Interviewer: The target is a ParB/Srx family N-terminal domain-containing protein from Vibrio.

Target sequence: MQNHLIITDQERSDDVEIISVDKLREFYNPFSAWFELMGSPITKEEVFACIEAGEAELVFTELFTQADKFTEEQANKARKNHIKKIAYFVVNGFRDPIDVECLDSDDFRINDGNHRLCAAIILGYTHIKAYLGGFLDCAYEAELLTES

Starting binder: MSLEEAVQRNVDYLKKKVAVINAYLERIPKDDDLYNGIKNQEDKIEEIMKKVEEGEISEEEALEKLKEVNLKLIKYLLKAMQLAAEEEAQQ

In silico complex, binder last:
């Protein structure tokens, strides 16, 4: 575990865990989460382009529960807003732990923090702060956590 | 963590989830199907704990059964949240 890649000194907490980004990625790809209905995953290149254009911005991002009903224009705007928000966290950092639900040893759900996880991946973090709900033994089995 | 610790932790987690669901149920008109479904899962948790204590099933078997309980409680939680939101919107 490379501790120098842990996000900030505000990441301490008795209820907050430090989990492996690489191991979480074996089971979950946040670039493909609810974004896949937009035709493809968000790419790192799109995030970099947004940053270079100076368009990184903490914006409201739409829930995609009915994304197949979006017009092409609505889908494109939603994609841009998700990219802007990821880019915002890449540029500005973030403090809040992500929220992960552990359903099985190969089944983890991000309840909150998909954009932050994308940013952590882009920034090359080996670990990220998370609240772990569900079955903690599944997190140990998947090696998201290790014995300390 | 030991298998015994994992079983107890997961039972405690599920009991907290039941408490959250019941809090939502207090905000809506009584729904017999939802109430009975949750009660059945509470009874299942107690049955699993008893069978592990008596040696009838292993800790590994208990952990698998608790995952099934969790999936049903997640569905009940989502339904309770939906009903509470609908009740609030009608006021």
């Amino acid at each position: 575990m490379q501790n120098h890649l842990i996000i900030t000194d505000q990441e301490r907490s008795d209820d907050v865990e430090i989990i492996s980004v690489d191991k979480l990625r074996e089971f979950y790809n946040p670039f493909s989460a609810w974004f896949e209905l937009m035709g493809s995953p968000i790419t790192k290149e799109e995030v970099f382009a947004c940053i270079e254009a100076g368009e990184a911005e903490l914006v409201f991002t739409e829930l995609f529960t009915q994304a197949d009903k979006f017009t092409e224009e609505q889908a494109n705007k939603a994609r841009k807003n998700h990219i802007k928000k990821i880019a915002y966290f890449v540029v500005n950092g973030f403090r809040d732990p992500i929220d992960v639900e552990c359903l099985d040893s190969d089944d983890f759900r991000i309840n909150d923090g998909n954009h932050r996880l994308c940013a952590a991946i882009i920034l090359g973090y080996t670990h990220i702060k998370a609240y772990l709900g569900g079955f903690l033994d599944c997190a140990y089995e998947a090696e998201l956590l290790t014995e300390s | 963590m030991s298998l015994e610790e994992a079983v107890q932790r997961n039972v405690d987690y599920l009991k907290k989830k039941v408490a959250v669901i019941n809090a939502y149920l207090e905000r809506i008109p009584k729904d017999d199907d939802l109430y009975n479904g949750i009660k059945n899962q509470e009874d299942k948790i107690e049955e699993i704990m008893k069978k592990v204590e008596e040696g009838e099933i292993s800790e590994e078997e208990a952990l698998e059964k608790l995952k099934e309980v969790n999936l049903k409680l997640i569905k009940y939680l989502l339904k309770a949240m939906q009903l509470a939101a609908e009740e609030e919107a009608q006021q």

Designer: All structures and binding changes here are computed predictions, not measurements.

Interviewer: Would R9F+N70Y in the binder be a gain or a loss?

Designer: A predicted loss. The binder's R9 hydrogen-bonds to the target's G134 backbone, and N70 rests against target F135. With both aromatic, no reliable placement emerges. Phenylalanine cannot make that bond, and tyrosine may be too bulky.

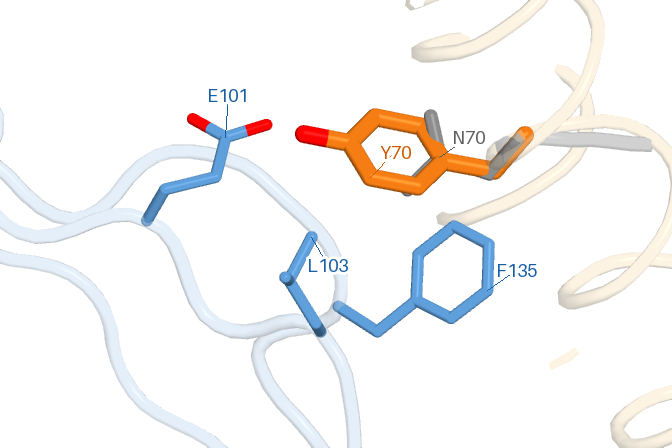
N70Y overlaid on the earlier pose near E101, L103 and F135, with the old side chain gray, the new orange and target residues blue. In every panel, a dashed line is a polar contact in that particular model; only those that persist from model to model count as bonds in the text.

Interviewer: Does L66A+K67N improve, impair or maintain binding?

Designer: It likely impairs it, leaving the pose uncertain. Both residues, on binder helix 3, touch target F135, and K67 forms a salt bridge with target D104. Shortening them probably uncovers the ring, and the positive charge goes too.

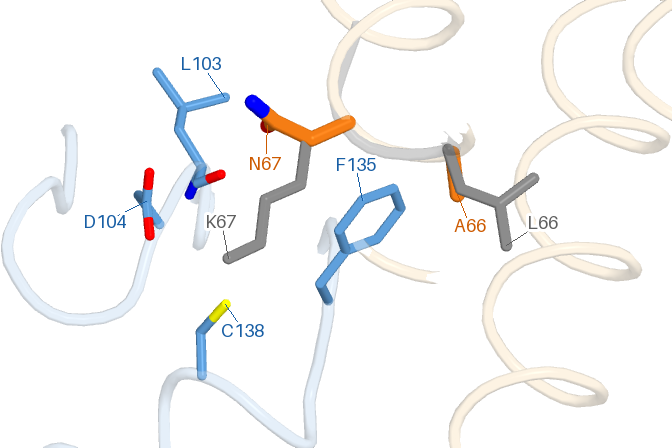
L66A+K67N overlaid on the earlier pose near target D104 and F135.

Interviewer: Does A6F show enhanced affinity?

Designer: Yes, in the prediction. On helix 1, alanine reaches only target D137, whereas phenylalanine also meets L136 and Y140. The pose shifts, costing Y13 its hydrogen bond to the target's G134 backbone, but the added nonpolar contact seems to outweigh that. A6F is kept.

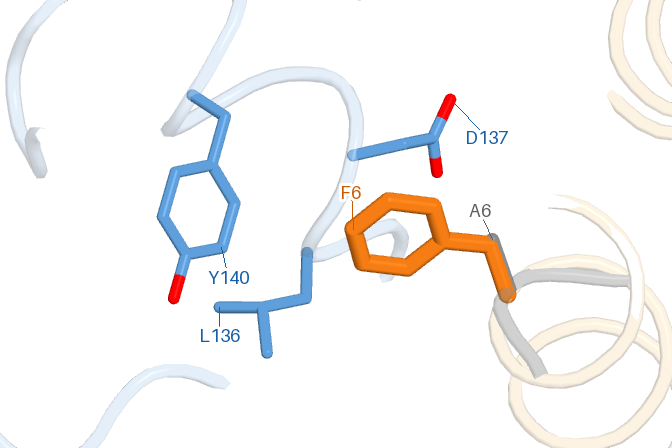
A6F beside target L136, D137 and Y140, with the old binder overlaid on the new pose.

Interviewer: With F6T, would binding suffer?

Designer: Yes, severely, the model suggests, and it finds no dependable pose. Threonine is probably too short to span target L136 and Y140, though alanine was also small, so size cannot be the whole explanation.

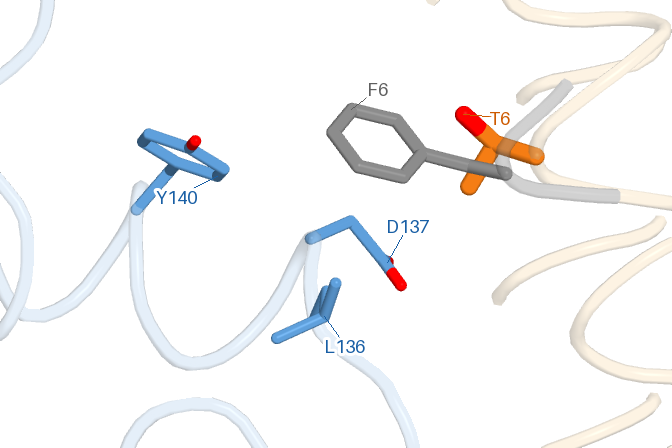
F6T near target L136, D137 and Y140.

Interviewer: Is L14Y+L77Y a gain or a loss?

Designer: A large predicted loss, with no settled placement. L14 touches target F135, while L77 has no lasting target contact. Tyrosine could crowd F135 or disturb the binder's own helices.

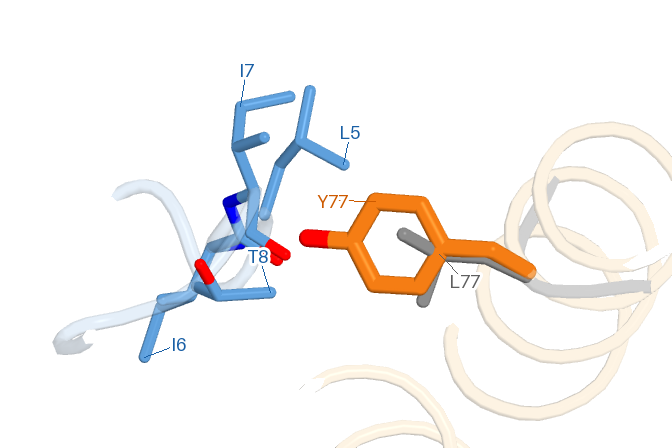
L77Y overlaid on the earlier pose near target L5, I6 and I7.

Interviewer: What is your estimate for R9L+K67E?

Designer: It likely impairs binding greatly, and the docking becomes unreliable. R9 now hydrogen-bonds to the backbone of target L132 and G134, which leucine's side chain cannot do. Glutamate at 67 would face target D104 with a like charge.

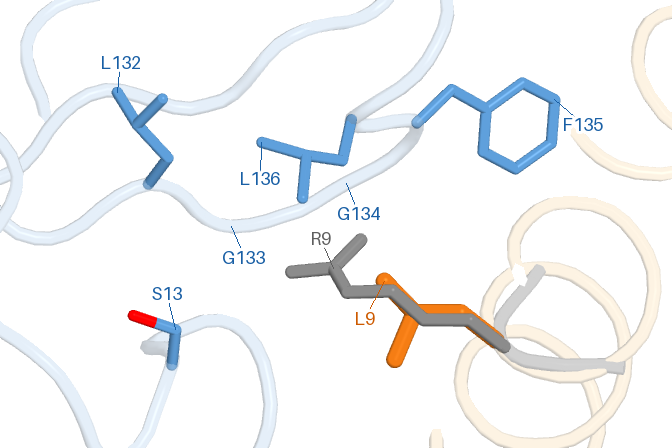
R9L overlaid on the earlier pose near target L132, G134 and L136.

Interviewer: Does M1H+M81Q bind more tightly than the best design so far?

Designer: Yes, it is predicted to. The methionines only graze target L136 and I6, respectively. H1 instead lies against target Y140, and Q81 hydrogen-bonds to the I6 backbone. N70 also gains a bond to the target's L103 backbone. Either change could be responsible, and both carry forward.

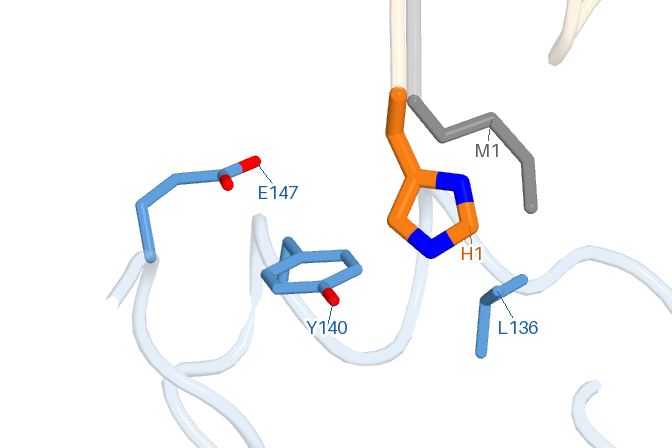
M1H near target L136 and Y140.

Interviewer: Would Y13T+I74M hurt binding?

Designer: Yes, the modelled drop is large. T13 still touches target G134 and F135 but loses tyrosine's contact and hydrogen bond with E101. M74 reaches target I7 as well as L103, while N70's backbone bond disappears. Losing tyrosine's reach is a plausible cause.

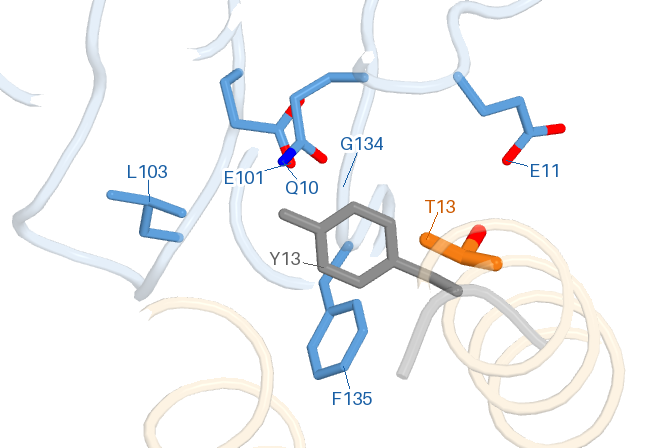
Y13T near target E101, G134 and F135.

Interviewer: Which way does N10D+K67R go?

Designer: Toward a large predicted loss, with an uncertain pose. N10 touches target F135 and hydrogen-bonds to D137, so aspartate would set acid against acid. Arginine keeps the charge of K67, now paired with target E141, making N10D the stronger suspect.

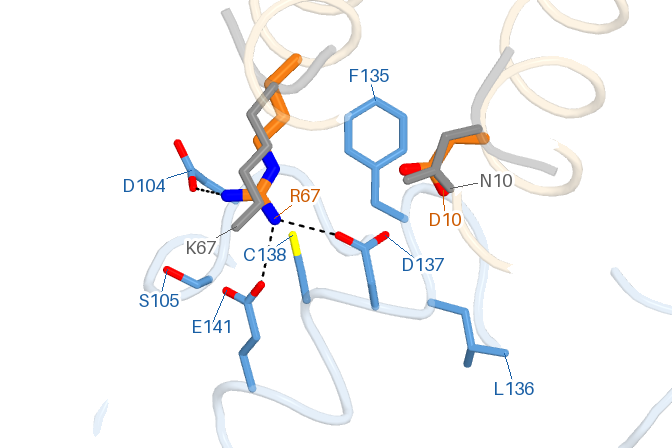
N10D+K67R near target F135, D137 and E141.

Interviewer: Does Y13I+Y24R improve, impair or maintain binding?

Designer: It likely impairs it severely, leaving no trustworthy pose. Isoleucine lacks the hydroxyl that Y13 offers target E101. Y24 makes no consistent target contact, so any effect there may be indirect.

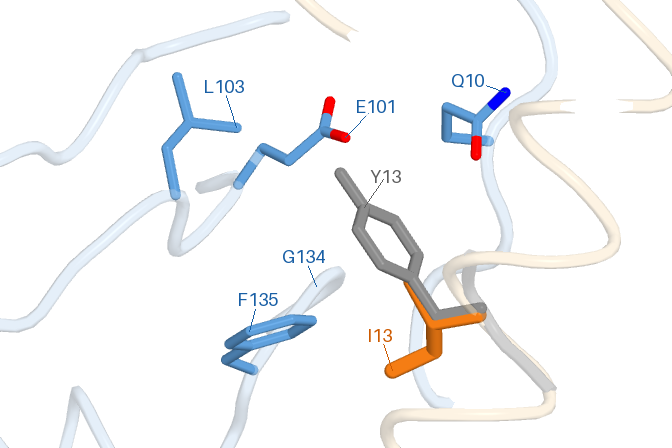
Y13I overlaid on the earlier pose near target E101, G134 and F135.

Interviewer: Is affinity enhanced with F6Y+I74L?

Designer: No, it is predicted to be greatly diminished, with no clear placement. Both changes look mild: an added hydroxyl near target L136, D137 and Y140, and a reshaped side chain against target L103. The contacts don't explain so large a drop.

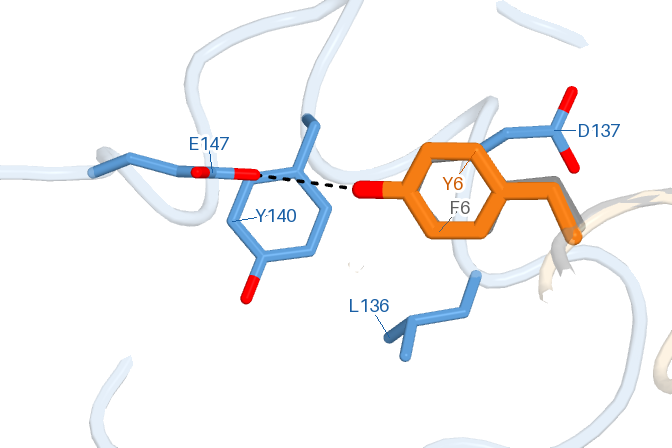
F6Y near target L136, D137 and Y140.

Interviewer: Would binding suffer with L63A?

Designer: Yes, it is expected to. L63 only brushes target D137, and alanine loses that touch. Elsewhere, R9 and N70 lose their bonds to the target's L132 and L103 backbone, so leucine may help seat the binder.

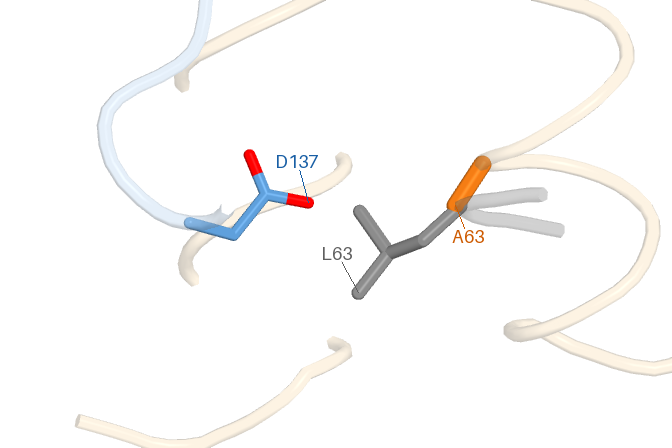
L63A near target D137.

Interviewer: Is H1M+N10E a gain or a loss?

Designer: A large computed loss, and the pose is unresolved. It removes the histidine touching target Y140 and again puts an acid beside target D137. Earlier designs docked with M1, which points toward N10E.

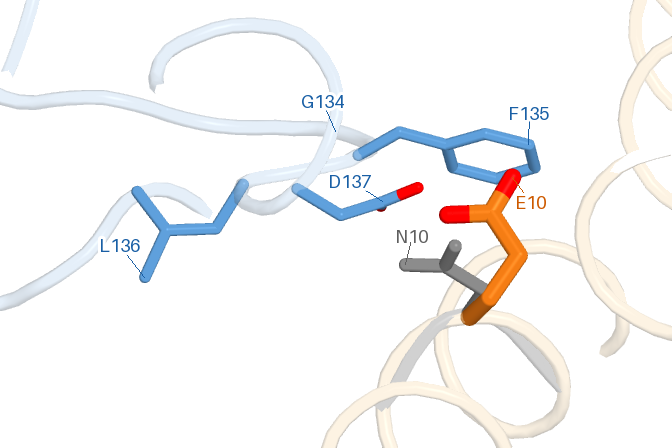
N10E overlaid on the earlier pose near target F135 and D137.

Interviewer: How would you estimate Y13I+L63F?

Designer: It likely impairs binding greatly, without a convincing pose. Position 13 again loses its ring and its bond to target E101, and phenylalanine may crowd target D137. Their effects can't be separated.

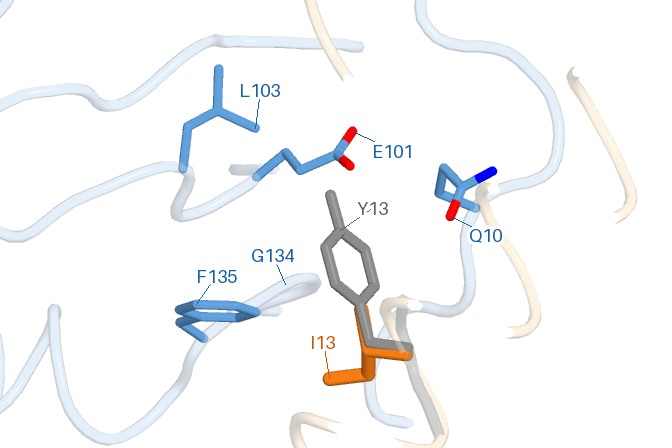
Y13I overlaid on the earlier pose near target E101 and F135.

Interviewer: Does D12N+L71K show enhanced affinity?

Designer: Yes, greatly enhanced in the prediction. Neither original residue holds a target contact, nor does N12, but K71 forms a salt bridge with target D104. That is the visible gain, although removing D12's charge may also help near this acidic surface. Both are kept.

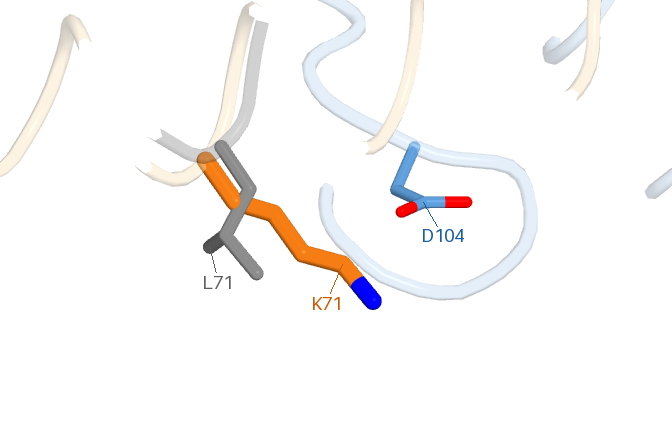
L71K near target D104.

Interviewer: Would binding suffer with K67R alone?

Designer: No, it is predicted to hold about steady. Arginine retains the contact with target F135 and the E141 salt bridge, touches D104 and C138, and also bridges to D137, without clear benefit. Lysine stays. This supports suspecting N10D in the earlier pairing.

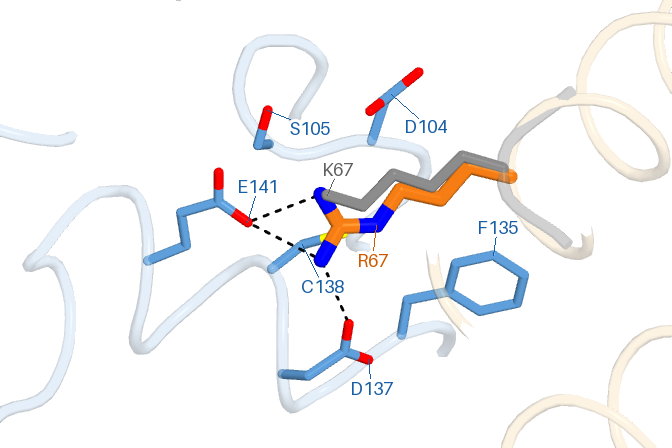
K67R near target F135, D137 and E141.

Interviewer: Which design is best overall?

Designer: The one carrying M1H+A6F+D12N+L71K+M81Q, with a confidently modelled interface and far better predicted binding than the start.

Final binder: HSLEEFVQRNVNYLKKKVAVINAYLERIPKDDDLYNGIKNQEDKIEEIMKKVEEGEISEEEALEKLKEVNKKLIKYLLKAQQLAAEEEAQQ

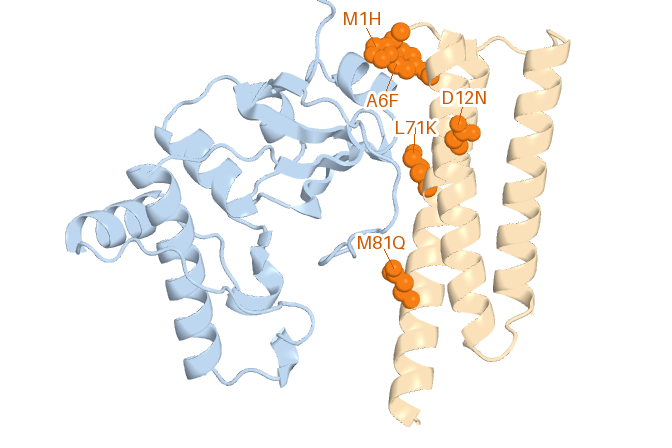
The final complex, with the target pale blue, the binder pale orange and changed side chains as orange spheres.

Interviewer: What does this target want from a binder?

Designer: The predictions favor surrounding target F135 with binder N10, Y13, L14, L66, K67 and N70, and covering target L136 and Y140 with phenylalanine at 6, alongside H1. They favor hydrogen-bond donors: R9 and N70 for the target's backbone, N10 for D137 and Y13 for E101. Positive side chains suit the target's acids, with lysine or arginine at 67 for E141 and lysine at 71 for D104.

They disfavor threonine at 6 and alanine at 63. From paired changes, and so less certainly, they also argue against acids at 10 or 67, replacing R9 or Y13, and tyrosines at 14 or 70 that could crowd target F135.